Mutations in an antibody Fv directed at a RelE/ParE family toxin

A lone tryptophan stands out in the mostly helical, charge-rich site on the target, a type II toxin-antitoxin system RelE/ParE family toxin from the Rhizobium/Agrobacterium group. All structures and binding changes here are computed predictions, not measurements.

Target: MKALRFTRMAEDDLASAYDYTVANFGTAQWDSYERSLKTALADLPNHPALGIDFSAVRPNVRRLIHRGHAIYYRIEIDHILVLRILGIRQDSGRHL

Starting Fv: VH: QVQLQQSGADLVRPGASVKLSCTASGFPPKAGIIHWVKQRPEQGLEWIGRIIKFFGILKYAPKFQDKATLTADTSSNTAYLQLSSLTSEDTAVYYCGRRNKTISWGQGTTLTVSS VL: DIVMTQSQKLMSTSVGDRVSITCKASQIIYNELAWYQQKPGQSPKPLIYLASTRHTGVPDRFTGSGSGTDFTLTINNVQSDDLADYFCLQYHSHVDTFGAGTKLELK

In silico complex, binder last:
Amino acid sequence: MKALRFTRMAEDDLASAYDYTVANFGTAQWDSYERSLKTALADLPNHPALGIDFSAVRPNVRRLIHRGHAIYYRIEIDHILVLRILGIRQDSGRHL
Amino acid sequence: QVQLQQSGADLVRPGASVKLSCTASGFPPKAGIIHWVKQRPEQGLEWIGRIIKFFGILKYAPKFQDKATLTADTSSNTAYLQLSSLTSEDTAVYYCGRRNKTISWGQGTTLTVSS
Amino acid sequence: DIVMTQSQKLMSTSVGDRVSITCKASQIIYNELAWYQQKPGQSPKPLIYLASTRHTGVPDRFTGSGSGTDFTLTINNVQSDDLADYFCLQYHSHVDTFGAGTKLELK
Repeated sequence: MKALRFTRMAEDDLASAYDYTVANFGTAQWDSYERSLKTALADLPNHPALGIDFSAVRPNVRRLIHRGHAIYYRIEIDHILVLRILGIRQDSGRHL
Repeated sequence: QVQLQQSGADLVRPGASVKLSCTASGFPPKAGIIHWVKQRPEQGLEWIGRIIKFFGILKYAPKFQDKATLTADTSSNTAYLQLSSLTSEDTAVYYCGRRNKTISWGQGTTLTVSS
Repeated sequence: DIVMTQSQKLMSTSVGDRVSITCKASQIIYNELAWYQQKPGQSPKPLIYLASTRHTGVPDRFTGSGSGTDFTLTINNVQSDDLADYFCLQYHSHVDTFGAGTKLELK
């Protein structure tokens, strides 16, 4: 199985998502989101093509939508590289 | 508002190991990134590393890769900094911090390594 | 590692003055630069992030400017309460690095 790796920006995105979710929706919402996010990220090594092809904007990038966030990643030879985890612009007010 | 409570001052002998703790409370961060920093008067502030406890992602400054071990206990909202093979150069105040746009620091733990 | 240089180690000033503290990065960090204030015996306190955005509760006499490699913290109308050490921090790379600090004292 391919390993998961995170860029510095993706790590910062995770911390920001945590802070935002807890501040606006509480700890229970984060617990639910964290469990589902871990599951979605764990699926990427087994199913690298789960996200749609985003290469028209960034070469060799795929985009997976998960519960109000867009996960941007690249398929590497021996790992999946998570590039960004960004809030999707919606009526809820989340922004990139 | 995240509040970080660090373990108390410690006096240890050279060659020993020590484990410093940092417990989050207040507006509760169940997950997140914890940073650790060393401060000596002559050296200023030195970043030791960070841990993302909900994915176990670790990054260390190269200077600290063989000195420091970062761990976290999700059930207690506590992060730990373990320092090994202590010398007088490890005498410092150690801060933990959580990042929410800026880093909010704990009160610091004074470690004294004395022969 | 990205080296952060604060060329002035000590600055003397007077109440009411305007002071500028500089910080230079060894490579481009865009705007991923923070400023911290530390008084003796206390933990660092946040002042500025993203080079120019004030942390909540920071007086507007503190301003940050710059991008790329050259950054400045400006304190307008210096108060006696502003006696402290001031540190820049880059968080662009995977390894955060601090400047050595600038101590501000009153004449």

Numbering is sequential along each chain, and residues without a heavy-chain or light-chain label belong to the target.

Trial 1. Leucine goes in place of heavy-chain Phe54, which rests against target Glu34 and Lys38. The variant ranks about level with the starting design, which remains the running best. Leucine keeps these contacts, including a backbone hydrogen bond to Lys38, and adds Leu37, apparently sufficing in this setting.

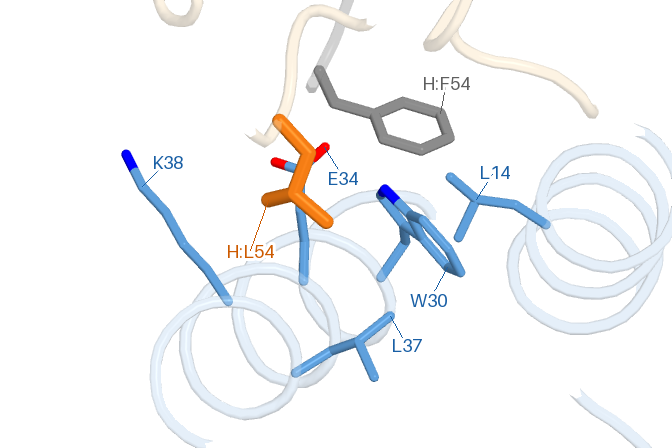
Leucine (orange) in place of heavy-chain Phe54 (gray), with target Leu14, Trp30, Glu34, Leu37 and Lys38 in blue. Each close-up shows one of several predicted models, with close polar atoms joined by dashes; only those that persist from model to model count as bonds in the text.

Trial 2. Leucine goes in place of light-chain Tyr91, which grazes target Arg8. The mutation is predicted to be harmless but is not kept. A new backbone hydrogen bond to Arg8 may offset heavy-chain bonds lost at Tyr18 and Asp31.

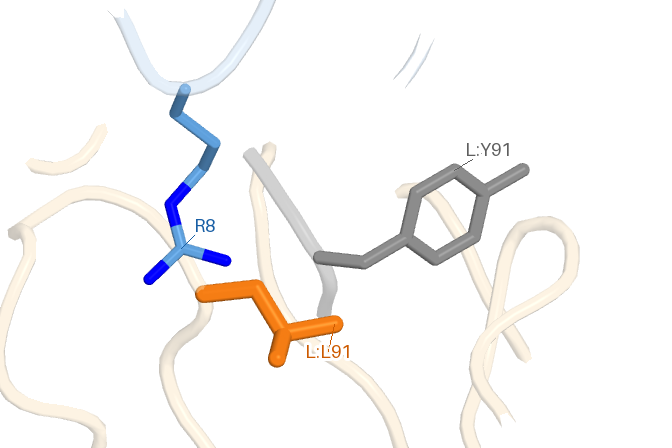
Leucine in place of light-chain Tyr91, with target Arg8.

Trial 3. Methionine in place of heavy-chain Phe54, which contacts Glu34 and Lys38, accompanies leucine in place of heavy-chain Asn100, which brushes Asp19. The modelled interaction gets weaker. No reliable pose emerges, so the contacts cannot explain the loss.

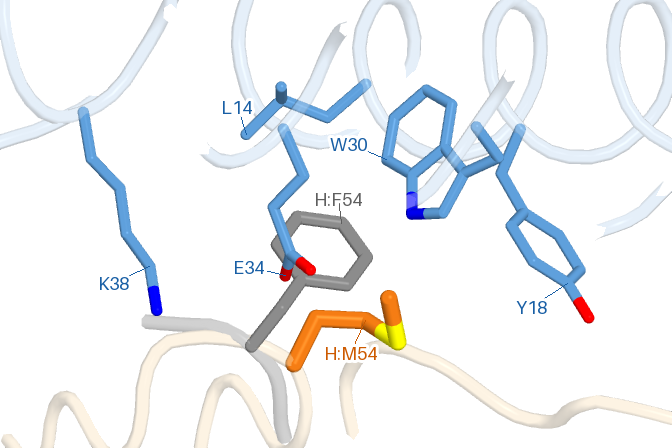
Methionine in place of heavy-chain Phe54, with target Leu14, Tyr18, Trp30, Glu34 and Lys38.

Trial 4. Tryptophan goes in place of light-chain His94, which skims Phe6 and Arg8, and glutamate in place of light-chain Asp96, which forms a salt bridge with Arg8. The pair ranks far lower. Its placement is uncertain, though larger side chains may crowd Arg8.

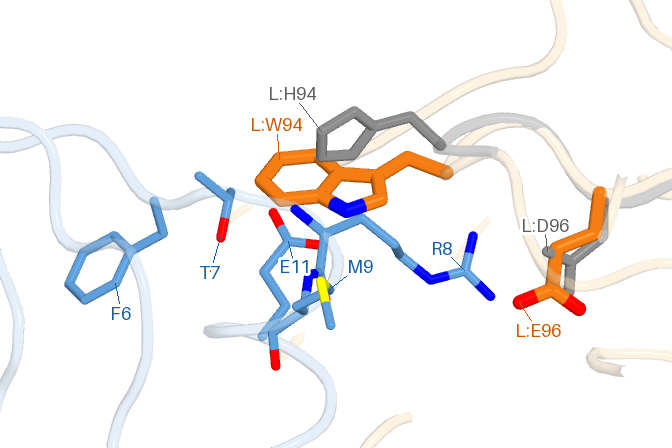
Tryptophan and glutamate in place of light-chain His94 and Asp96, laid onto the earlier pose, with target Phe6, Arg8 and Glu11.

Trial 5. Tyrosine goes in place of heavy-chain Ile52, which lies against Glu11. This is predicted to strengthen binding greatly, and the variant becomes the running best. Tyrosine hydrogen-bonds to Glu34, while heavy-chain Pro28 and Lys30 gain packing against target Tyr18, and heavy-chain Phe54 against target Arg35. A longer, polar-tipped side chain probably suits these acidic surroundings better.

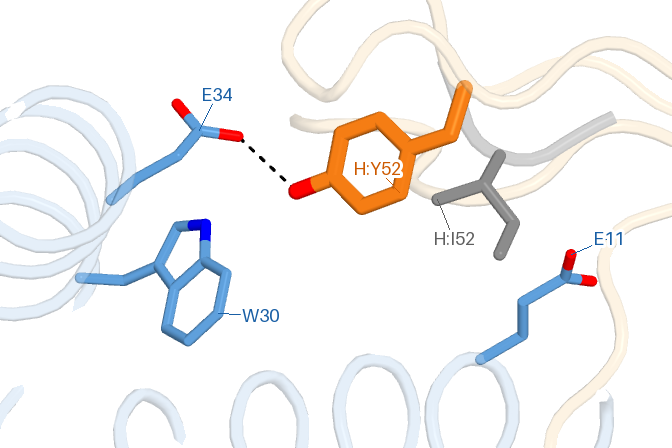
Tyrosine in place of heavy-chain Ile52, with target Glu11, Trp30 and Glu34.

Trial 6. Valine goes in place of heavy-chain Phe27, which contacts Val22 and Thr27, and phenylalanine in place of heavy-chain Arg98, which touches Tyr18 and pairs with Asp19. The combination is predicted to be harmful. Valine only grazes the target, phenylalanine keeps Tyr18 without the salt bridge, and heavy-chain Pro28 and Lys30 lose contacts. Either mutation could be responsible.

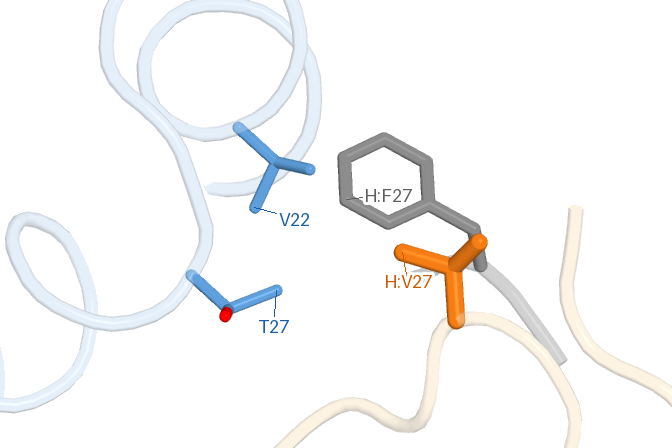
Valine in place of heavy-chain Phe27, with target Val22 and Thr27.

Trial 7. Serine goes in place of heavy-chain Ile57, which rests on Phe6 and Glu11, and tyrosine in place of heavy-chain Arg99, which pairs with Asp12 near the like-charged Arg8. The variant ranks far below the running best. It has no dependable pose, leaving the cause unresolved.

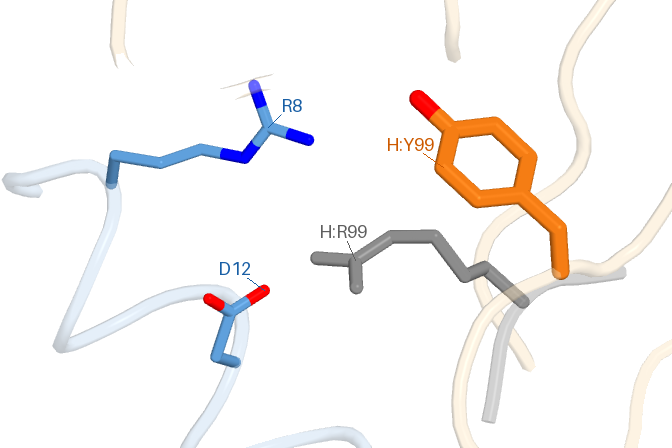
Tyrosine in place of heavy-chain Arg99, laid onto the earlier pose, with target Arg8 and Asp12.

Trial 8. Asparagine goes in place of light-chain Asp96, the salt-bridge partner of Arg8. The modelled interaction gets much weaker. Asparagine makes no lasting contact, the pose shifts, and heavy-chain Arg50 and Lys30 lose their packing against target Arg8 and Trp30, respectively. The negative charge may help set the binder's orientation.

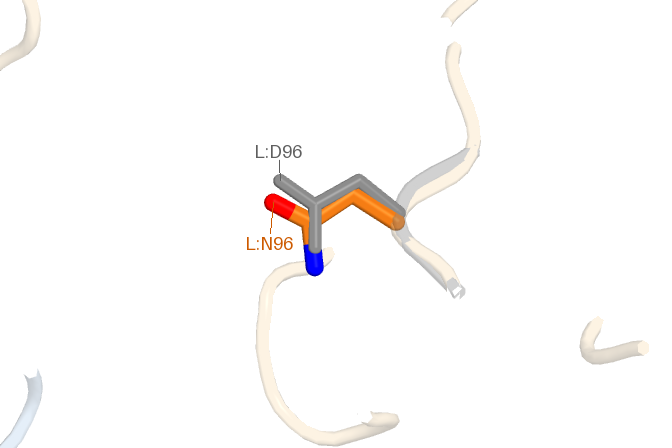
Asparagine in place of light-chain Asp96, with the earlier binder laid onto the new pose and no target residue near enough to draw.

Trial 9. Isoleucine goes in place of the same light-chain Asp96, paired with Arg8. Predicted binding hardly changes, and the mutation is not kept. Again the salt bridge disappears and the pose moves, but heavy-chain Pro28, Pro29 and Lys30 now meet target Ala23, Val22 and Asp19. This repacking may compensate for the lost contacts.

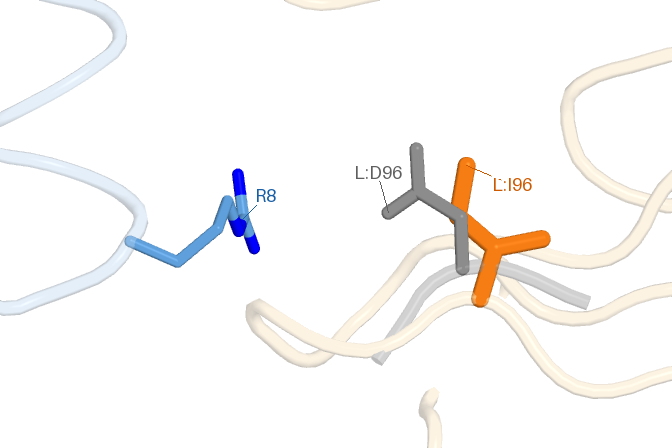
Isoleucine in place of light-chain Asp96, with target Arg8.

Trial 10. Alanine goes in place of light-chain Tyr91, which grazes Arg8, and glutamine in place of light-chain Asp96, which pairs with it. Together they are predicted to destabilize the complex. Arg8 gains a hydrogen bond to the alanine backbone and a salt bridge to light-chain Glu32, but loses its interactions with light-chain Ser93, light-chain position 96 and heavy-chain Arg50. The exchange seems unfavorable overall.

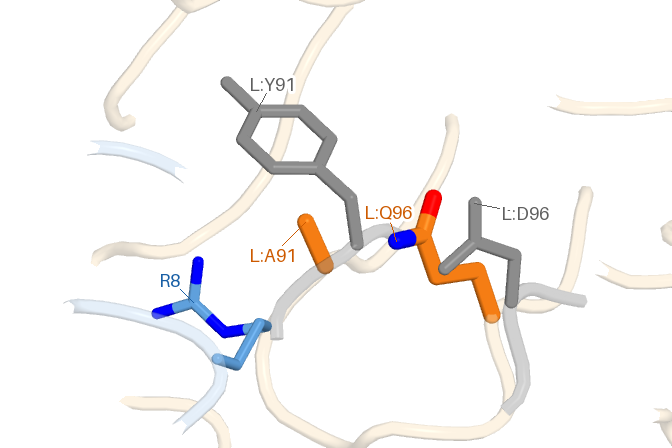
Alanine and glutamine in place of light-chain Tyr91 and Asp96, with target Arg8.

Trial 11. Threonine goes in place of heavy-chain Ile57, which contacts Phe6 and Glu11, and lysine in place of heavy-chain Arg98, which engages Tyr18 and Asp19. The variant ranks far lower and cannot be placed confidently. Since lysine preserves the charge, reduced hydrophobic cover of Phe6 is a plausible but unproven cause.

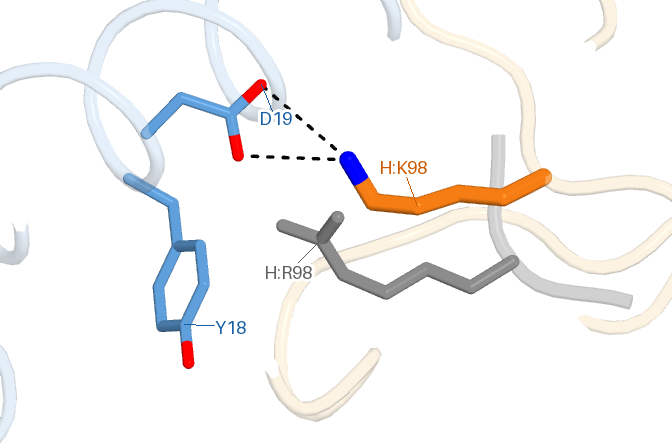
Lysine in place of heavy-chain Arg98, with target Tyr18 and Asp19.

Trial 12. The sole mutation is tyrosine in place of heavy-chain Arg99, the salt-bridge partner of Asp12. It is predicted to be harmless, and the running best stands. Tyrosine hydrogen-bonds to Asp12 and lies against it and Ala15, apparently a fair trade. The loss in trial 7 therefore points to serine at heavy-chain position 57, alone or in combination.

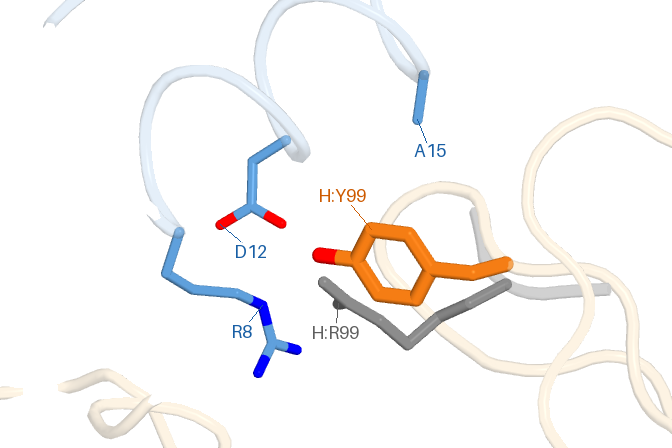
Tyrosine in place of heavy-chain Arg99, with target Arg8, Asp12 and Ala15.

Trial 13. Asparagine goes in place of light-chain Tyr91, in marginal contact with Arg8. The variant ranks about the same and is set aside. Asparagine touches Arg8 just as lightly, suggesting that this side chain contributes little.

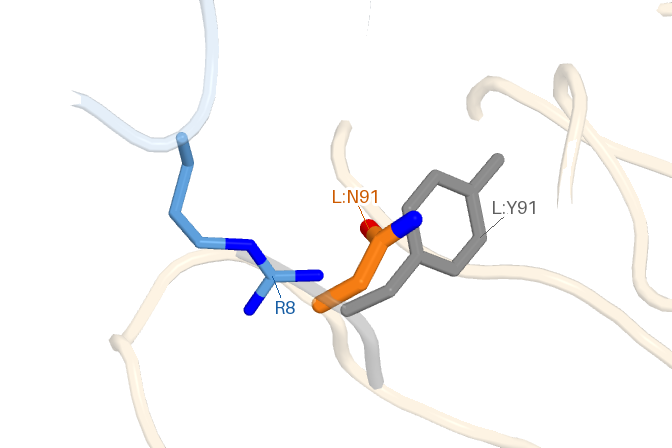
Asparagine in place of light-chain Tyr91, with target Arg8.

Trial 14. Methionine goes in place of heavy-chain Arg98, which engages Tyr18 and Asp19, and arginine in place of heavy-chain Asn100, now hydrogen-bonded to Asp19. The modelled interaction holds steady, and neither is kept. Both new residues contact Tyr18, and the arginine takes over the Asp19 salt bridge, so the charge can apparently come from either position.

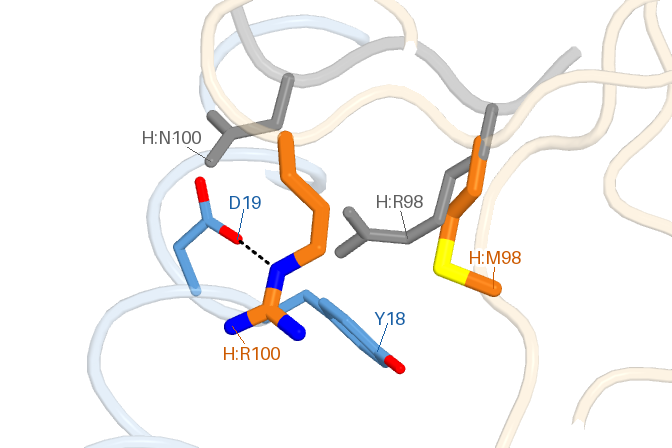
Methionine and arginine in place of heavy-chain Arg98 and Asn100, with target Tyr18 and Asp19.

Trial 15. Asparagine goes in place of heavy-chain Ala31, currently without a stable contact, and leucine in place of heavy-chain Phe55, which touches Phe6, Leu14, Glu34, Leu37, Lys38 and Leu41. The pair ranks higher and joins heavy-chain Tyr52 in the running best. Asparagine meets Tyr18, while leucine covers Phe6, Glu11 and Leu14. Nearby contacts rearrange, with heavy-chain Phe27 reaching Tyr18 and heavy-chain Lys30 leaving it. The loops may fit better, but neither mutation can be credited alone.

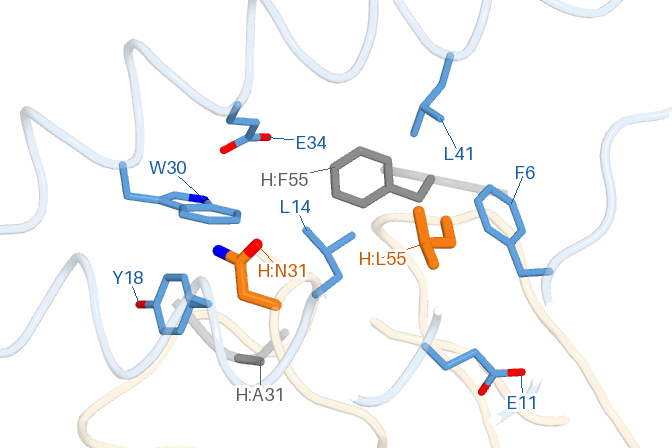
Asparagine and leucine in place of heavy-chain Ala31 and Phe55, with target Phe6, Glu11, Leu14 and Tyr18.

Trial 16. Leucine again goes in place of heavy-chain Phe54, which now nestles among Leu14, Trp30, Glu34, Leu37 and Lys38. The mutation is predicted to weaken binding sharply. Leucine retains only Glu34 and Lys38, and heavy-chain Phe27 and Asn31 lose their packing against target Tyr18. Unlike in trial 1, heavy-chain position 55 holds no phenylalanine, so the remaining ring may be needed to cover this hydrophobic patch.

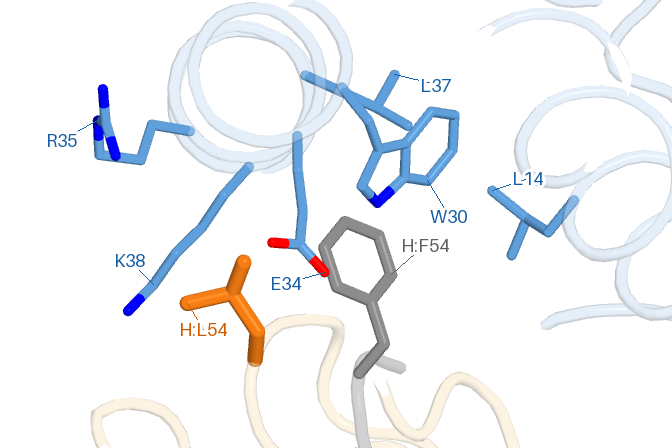
Leucine in place of heavy-chain Phe54, with target Leu14, Trp30, Glu34, Arg35, Leu37 and Lys38.

The overall best design, from trial 15, carries heavy-chain Asn31, Tyr52 and Leu55. It ranks far above the start and has a confidently predicted interface.

Final Fv: VH: QVQLQQSGADLVRPGASVKLSCTASGFPPKNGIIHWVKQRPEQGLEWIGRIYKFLGILKYAPKFQDKATLTADTSSNTAYLQLSSLTSEDTAVYYCGRRNKTISWGQGTTLTVSS VL: DIVMTQSQKLMSTSVGDRVSITCKASQIIYNELAWYQQKPGQSPKPLIYLASTRHTGVPDRFTGSGSGTDFTLTINNVQSDDLADYFCLQYHSHVDTFGAGTKLELK

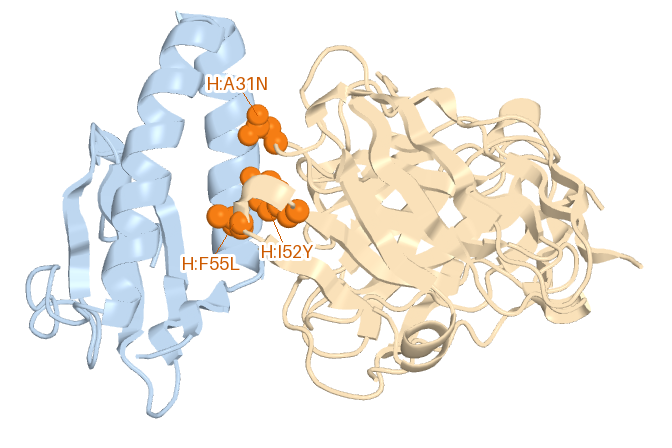
The final complex, with the target pale blue, the binder pale orange and the mutated side chains as orange spheres.

For this target, the predictions favor a hydrophobic heavy-chain CDR2 loop flanked by charge pairs. Heavy-chain Tyr52 lies against target Glu11 and Leu14 and hydrogen-bonds to the Ala15 backbone. An aromatic ring at heavy-chain position 54 covers Leu14, Trp30 and Leu37, while aliphatic heavy-chain Leu55 and Ile57 cover target Phe6. Heavy-chain Phe27, Pro28 and Asn31 supply packing for target Tyr18.

Around this core, the favored arrangement sets light-chain Asp96 opposite Arg8, heavy-chain Arg50 opposite Glu11, arginine at heavy-chain position 98 or 100 opposite Asp19, and arginine or tyrosine at heavy-chain position 99 opposite Asp12. Light-chain position 91 is tolerant. The predictions discourage shrinking both heavy-chain phenylalanines 54 and 55 and, less certainly, small polar residues at heavy-chain position 57 or added bulk around Arg8. Replacing light-chain Asp96 is risky, with isoleucine the only substitute tried that holds its rank.